# Mutational Analysis of a Minibinder Against Cas2

The target is the CRISPR-associated endoribonuclease Cas2 from Myxococcota.

Target sequence: MRRHYLVTYDISNDLRLRRVHAIVRDFGQAVQYSVFLARLNEAQRAELRRQLSQVIHHEEDQVLLFDLGLVHGVHEIELPRHEAIGRAIDSDTRRVVVI

Starting binder sequence: DEEFEAVRRIFKFLAENSDNEEALIIGAIFAIVALQKKYQKDIRRVRRELREARESGASEEEIERIREELRRIRRQAYREMAMVIKIYRAVANQ

Predicted starting complex, target first:
């Protein structure tokens, strides 16, 4: 069963920011540069968390996954087209957090 | 809180006046993006201070002070985002 996750991130270093963006882009659809909507089962969520944990700075970066509930039916949500607007973002000691 | 009561009213309106969950999810997205933008200026300022402190060779104590300020701002933003999501889930699970 897949669930909707809203993924936000605040990354303090330009290289790490590009790596995080590249990872999240493979799991979901950009709303803006640092905000993605993903439809993940538990294995995919665990893999996303694993990959992000390997690249973020655990004292200076923050990644949040907000659980929005089960995916119903087979149709996909049509998001407005946006260019992702990302900026280098300084440290946060928080780790990847699932809400 | 008055701002979160407004959020609750908006989500209830979307849930009651939409035939699909997409409207409610889009509402949550806009609320989170708005919160991100609300704190963007302060986060950018503190992030710039941290970068400049490192480039100038500031002491670890000064760097940690700036990190603490960044954590404080991010923590407040996170609390507001978490509350929005809690309201979203309460409405969505009706």
């Amino acid at each position: 069963m897949r669930r909707h996750y809203l993924v936000t991130y605040d990354i303090s270093n330009d290289l790490r920011l590009r790596r995080v963006h590249a990872i999240v882009r493979d799991f979901g659809q950009a709303v803006q540069y640092s905000v993605f909507l993903a439809r993940l089962n538990e294995a995919q969520r665990a893999e996303l968390r694993r990959q992000l944990s390997q690249v973020i700075h655990h004292e200076e970066d923050q990644v949040l996954l907000f659980d929005l509930g089960l995916v119903h039916g087979v149709h996909e949500i049509e998001l407005p087209r946006h260019e992702a607007i990302g900026r280098a973002i300084d440290s946060d000691t928080r780790r990847v957090v699932v809400i | 809180d008055e701002e979160f009561e407004a959020v609750r009213r908006i989500f209830k309106f979307l849930a009651e006046n939409s035939d699909n969950e997409e409207a409610l999810i889009i509402g949550a997205i806009f609320a989170i993006v708005a919160l991100q933008k609300k704190y963007q200026k302060d986060i950018r300022r503190v992030r710039r201070e941290l970068r400049e402190a490192r480039e100038s060779g500031a002491s670890e104590e000064e760097i940690e002070r700036i990190r603490e300020e960044l954590r404080r701002i991010r923590r407040q933003a996170y609390r507001e985002m978490a509350m929005v999501i809690k309201i979203y889930r309460a409405v969505a699970n009706q």

All structures and effects described here come from a structure prediction model, and real binding may differ.

## 1. Design M81K

M81K, in the binder's third helix, is predicted to improve binding. The methionine rests against the target's F66. The lysine keeps that contact and also reaches T8, packing against it and forming a hydrogen bond. Its hydrocarbon stem and polar tip plausibly suit a site where an aromatic ring lies near a hydroxyl group. The pose also shifts, adding contacts with target I11, Y33 and V35 and losing one with I99, so the gain may not be purely local. This design becomes the incumbent.

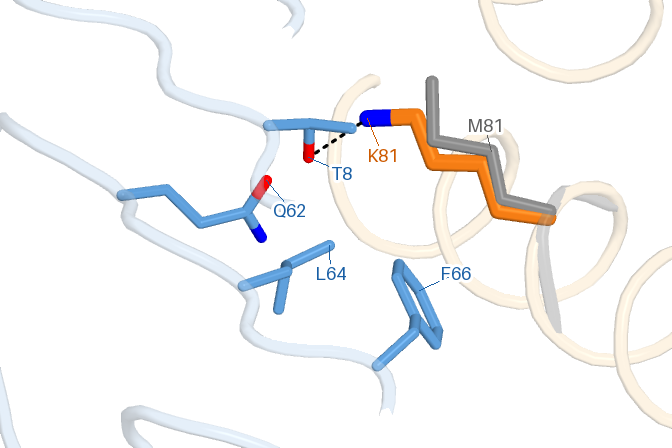
M81K near target T8, Q62, L64 and F66, with the old side chain in gray, the new one in orange and target residues in blue. Only one of the repeated predictions is pictured each time, with dashes for its possible hydrogen bonds; only those that persist from model to model count as bonds in the text.

## 2. Design I10R

With I10R, in the first helix, the binder ranks about level with the incumbent. Neither side chain makes lasting contact with Cas2. Elsewhere, binder K37 leaves target Y33 and binder R89 loses its salt bridge to D67, at no evident cost. The mutation is not kept.

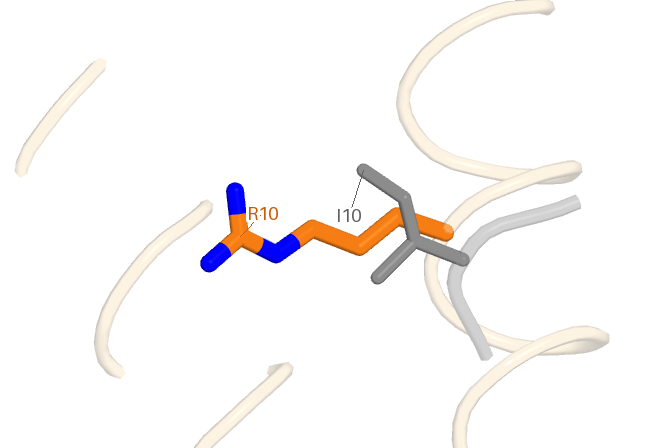
I10R, with no target residue near enough to draw.

## 3. Design I25F

I25F, in the second helix, gives a better predicted binder. Phenylalanine lies against the same target residues as isoleucine: H4, L37 and L68. The larger side chain may fill this mostly nonpolar patch more fully, although the unchanged partners leave that unproven. Binder R74 also gains a backbone hydrogen bond with target Q62, while binder V33 loses touch with V35. The mutation is carried forward.

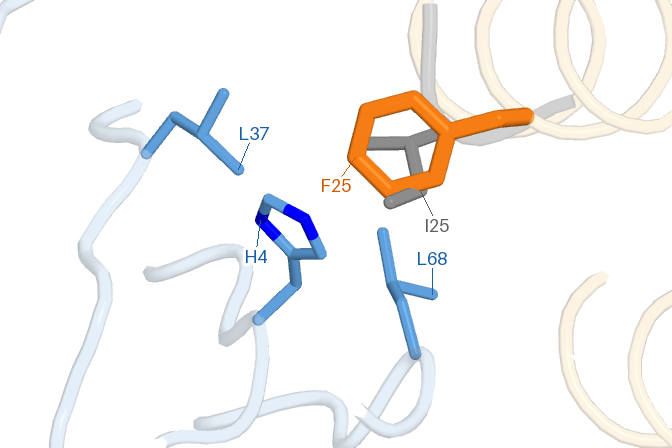
I25F beside target H4, L37 and L68.

## 4. Design R47A

R47A, also in the second helix, leaves predicted binding essentially unchanged. The arginine forms a salt bridge with target D10, hydrogen-bonds to the backbone of I11 and leans on S12. Alanine retains only the S12 contact. The polar bonds thus appear dispensable, perhaps because water competes well for such groups. The incumbent stands.

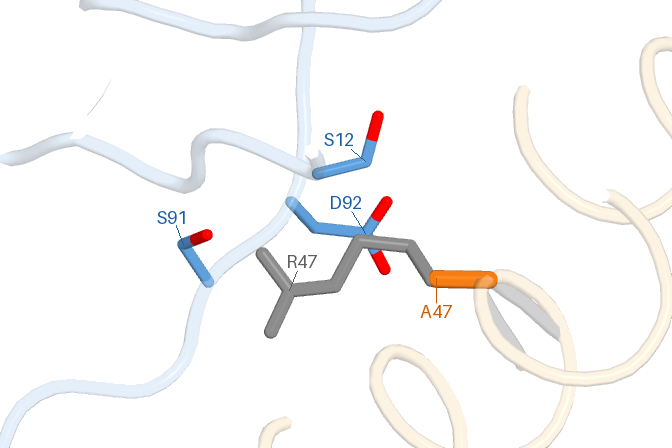
R47A with target S12, S91 and D92.

## 5. Design I85V

The third-helix mutation I85V makes the binder neither more nor less likely to bind, by the model. Valine is one carbon smaller but still covers target F66 and L68, so either branched side chain seems adequate for this hydrophobic surface. The pose shifts and binder E22 meets target V74. The incumbent is retained.

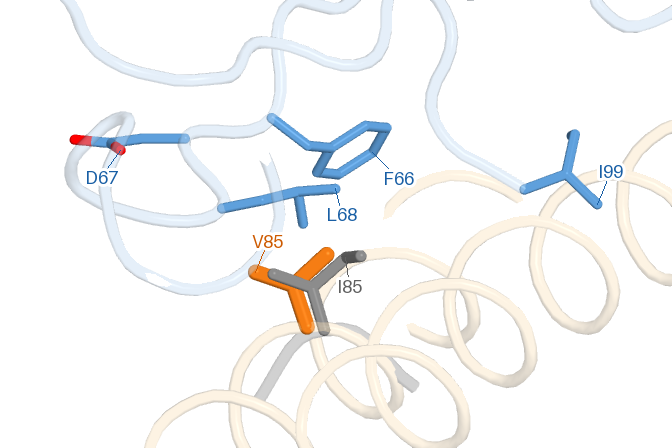
I85V near target F66, D67, L68 and I99.

## 6. Design R47H

R47H ranks about the same as the incumbent. Histidine replaces the salt bridge to target D10 with a hydrogen bond and stays against S12, but gives up the bond to I11. Binder R74 also loses its hydrogen bonds with target S12 and Q62. This polar network seems to tolerate rearrangement, and the mutation is not adopted.

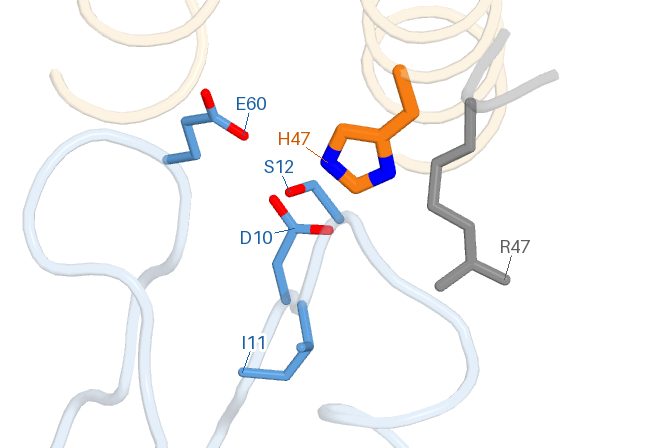
R47H among target D10, I11, S12 and E60.

## 7. Design I43A/R47L

Together, I43A and R47L have no appreciable effect on predicted binding. Shortening binder residue 43, in the second helix, nearly removes its contact with target D10. Leucine at 47 touches S12 but has no polar side-chain group to offer D10 or I11. In the shifted pose, binder Q40 gains a hydrogen bond to target S34, which might offset these losses. Neither mutation is kept.

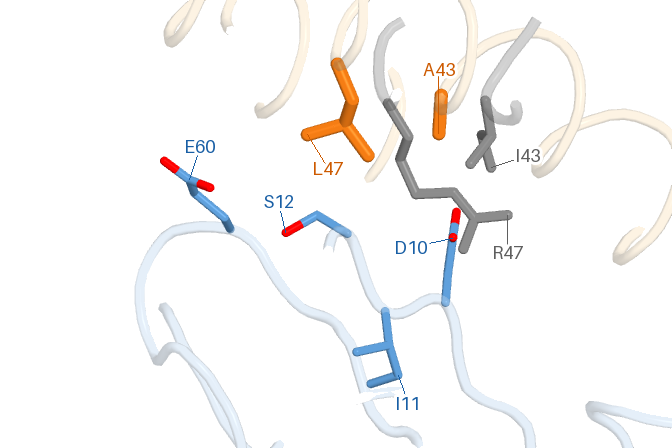
I43A/R47L near target D10, I11, S12 and E60.

## 8. Design F30E/R47Q/I85V

The F30E/R47Q/I85V design is expected to be a stronger binder. Glutamine at 47 trades the arginine's bonds to target D10 and I11 for a hydrogen bond to S12, a natural partner for an amide. Valine at 85 preserves the packing on F66 and L68. Position 30, in the second helix, has no stable target contact before or after, and the pose shifts. I85V alone was neutral, which points toward the other mutations or their combination, but neither is isolated. All three enter the incumbent.

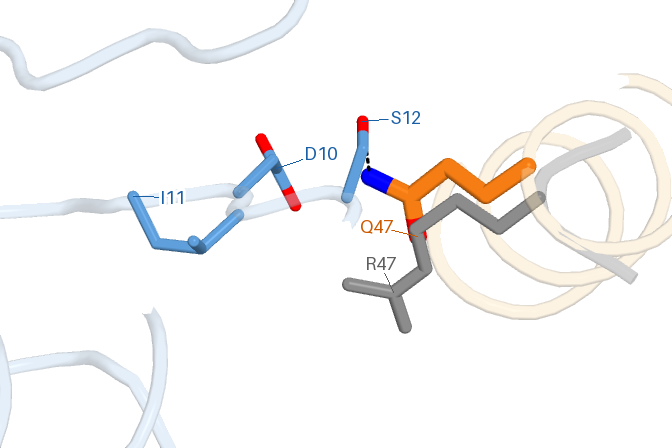
R47Q beside target D10, I11 and S12.

## 9. Design K37E

Predicted binding holds steady with K37E, a charge reversal in the second helix. The lysine lies against target Q32, whereas the glutamate only grazes it. As the pose shifts, target D10 gains a hydrogen bond from binder Q47 and a salt bridge from R74. These extra bonds bring no net advantage, and the incumbent remains.

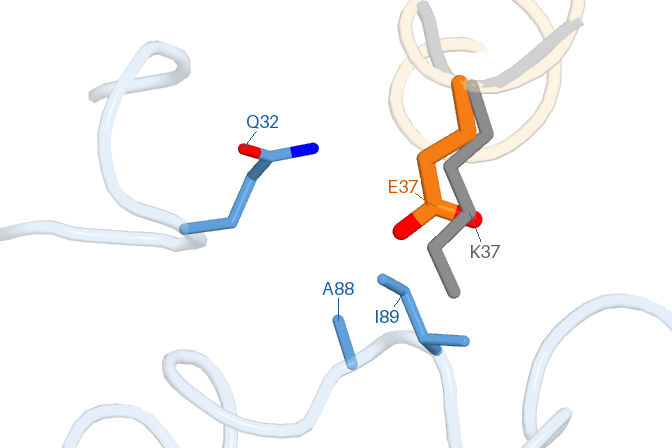
K37E with target Q32, A88 and I89.

## 10. Design E3F/I10R

E3F/I10R ranks higher than the incumbent. Both positions lie in the first helix, and neither engages the target consistently before or after mutation. The only interface change is a lost hydrogen bond between binder Q36 and target S34, so the contacts do not explain the gain. I10R alone was neutral in an earlier background, but E3F has not been tested separately and cannot take sole credit. Both are carried forward.

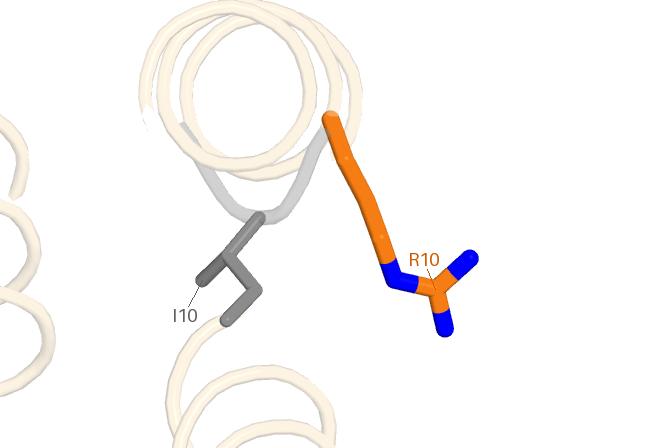
I10R, with no target residue within drawing range.

## 11. Design A34G

A34G yields a comparable predicted binder. Neither alanine nor glycine at this second-helix position holds a contact with Cas2. The hydrogen bond from binder Q36 to target S34 returns without benefit, suggesting that it matters little. The incumbent keeps its alanine.

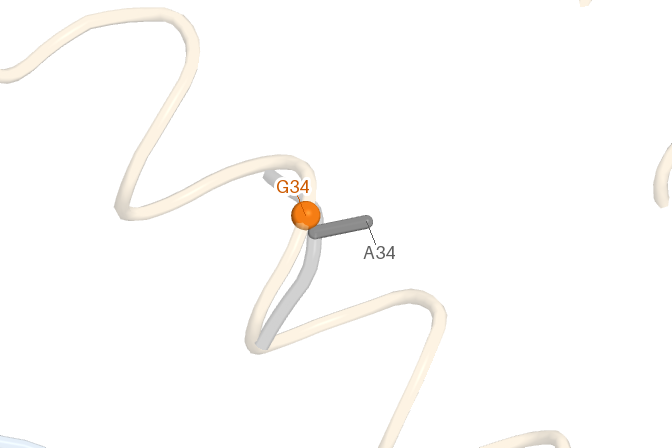
A34G, with no target residue close enough to show.

## 12. Design K86V/Y88V

K86V/Y88V, near the end of the third helix, is predicted to impair binding severely. The tyrosine packs against target L68, while the shorter valine loses that contact, and the pose shifts. Position 86 has no persistent target contact in either form. Losing the ring's cover over L68 is a plausible cause, but valine is also a poor helix former, and the pair may unsettle this segment. Their effects cannot be separated, and both are discarded.

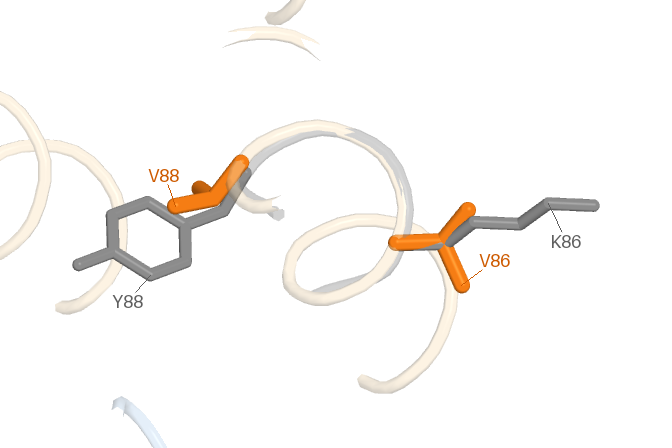
K86V/Y88V, with no target residue near enough to appear.

## 13. Design Y78A

With Y78A, in the third helix, the model finds binding about as likely as before. The tyrosine packs against target L64 and H82 and hydrogen-bonds to the latter. Alanine touches only L64, while binder R74 regains its backbone hydrogen bond with Q62. Despite its contacts, the aromatic ring appears unnecessary here. The incumbent is unchanged.

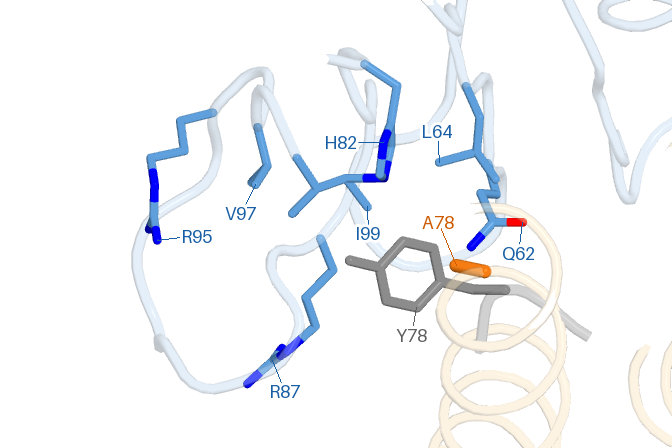
Y78A near target Q62, L64, H82, R87, R95, V97 and I99.

## 14. Design K37S/V85I

K37S/V85I neither raises nor lowers the ranking appreciably. Serine at 37 only brushes target Q32, as the lysine does in the incumbent. The restored isoleucine at 85 contacts F66 but not L68, again suggesting little preference between the two branched residues. Neither mutation is adopted.

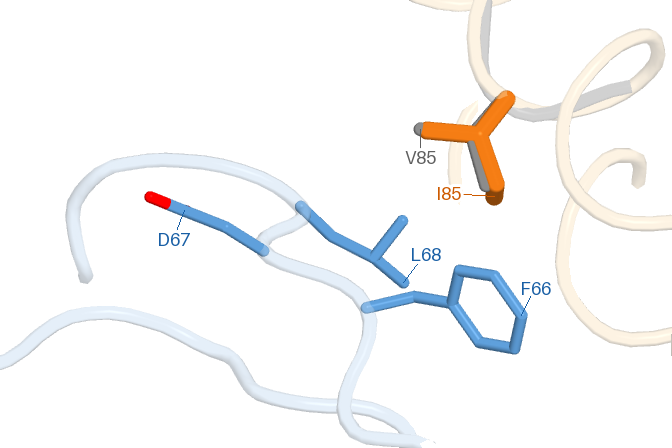
V85I beside target F66, D67 and L68.

## 15. Design F25Q/K37H

F25Q/K37H is expected to bind about as well as the incumbent. Glutamine gives up the ring's packing on target H4, L37, L68 and V71, and instead hydrogen-bonds to the L68 backbone. Histidine at 37 loses the faint contact with Q32. Binder I29 moves from target V31 to L68, binder I32 gains F66, and binder V85 leaves L68. The new bond and repacking may compensate for the ring, so position 25 seems not to require an aromatic residue. The incumbent stays.

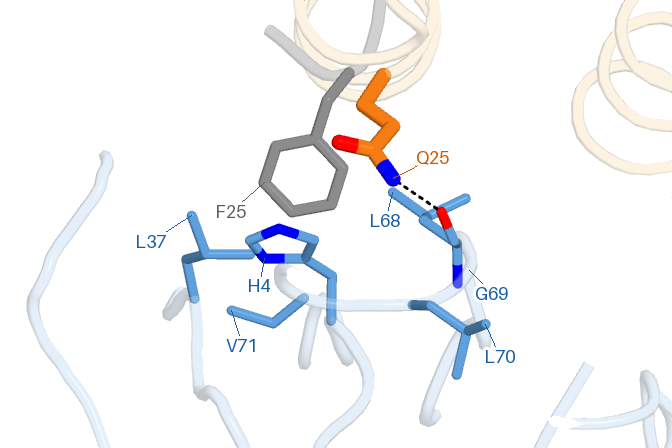
F25Q among target H4, L37, L68, G69, L70 and V71.

## 16. Design I26R/K37S/Y78A

I26R/K37S/Y78A produces no clear change in predicted binding. Position 26, in the second helix, stays free of lasting target contacts, and position 37 still skims Q32. Alanine at 78 again keeps L64 and loses H82. Binder R74 gains a backbone hydrogen bond with target Q62, and binder R89 a salt bridge with D67, without net benefit. None of the mutations is kept.

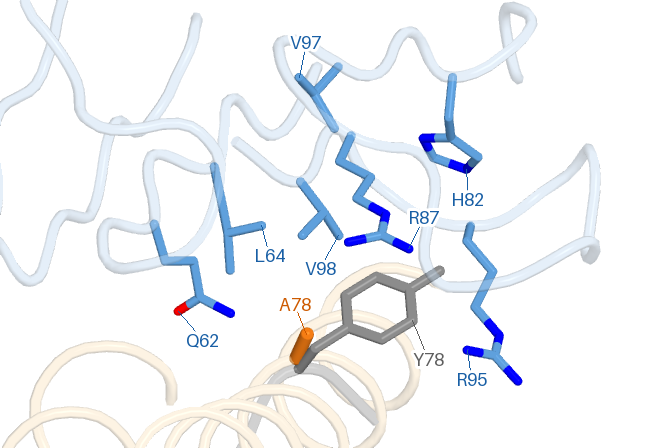
Y78A with target Q62, L64, H82, R87, R95, V97 and V98.

## What the predictions favor

The best design overall is design 10, which carries E3F/I10R/I25F/F30E/R47Q/M81K/I85V. It ranks far higher than the starting binder, and its predicted interface is confident.

Final sequence: DEFFEAVRRRFKFLAENSDNEEALFIGAIEAIVALQKKYQKDIRRVQRELREARESGASEEEIERIREELRRIRRQAYREKAMVVKIYRAVANQ

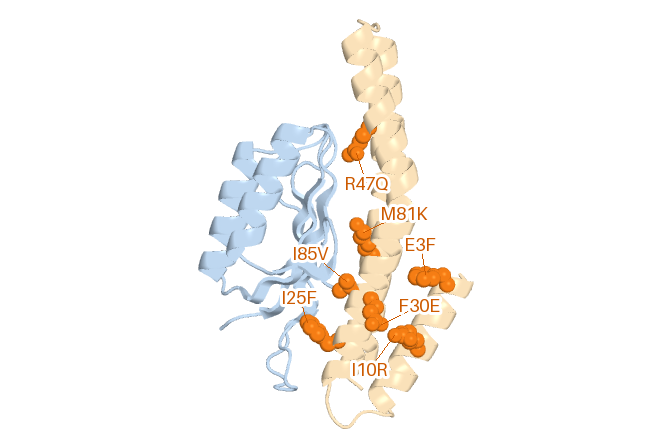
The final complex, with the target in pale blue, the binder in pale orange and side chains that differ from the start as orange spheres.

The predictions favor largely nonpolar cover of the target's strands by the binder's second and third helices. At position 25, facing target H4, L37 and L68, phenylalanine is preferred to isoleucine, though glutamine is tolerated alongside K37H. Position 81 favors lysine, which both packs on F66 and bonds to T8. Either valine or isoleucine serves at 85. Binder I29 and I32 cover target L6, but were not varied.

Along the polar edge, binder R54 and R67 pair with target E60, and binder R74 bonds to the D10 and E60 backbones; these roles are also untested. Position 47 accepts varied side chains, with glutamine in the best design, and positions 37 and 78 are permissive. Extra salt bridges are no guarantee of better predicted binding.

The clearest change to avoid is valine at both 86 and 88. The predictions support keeping binder K86, together with the Y88 ring against target L68.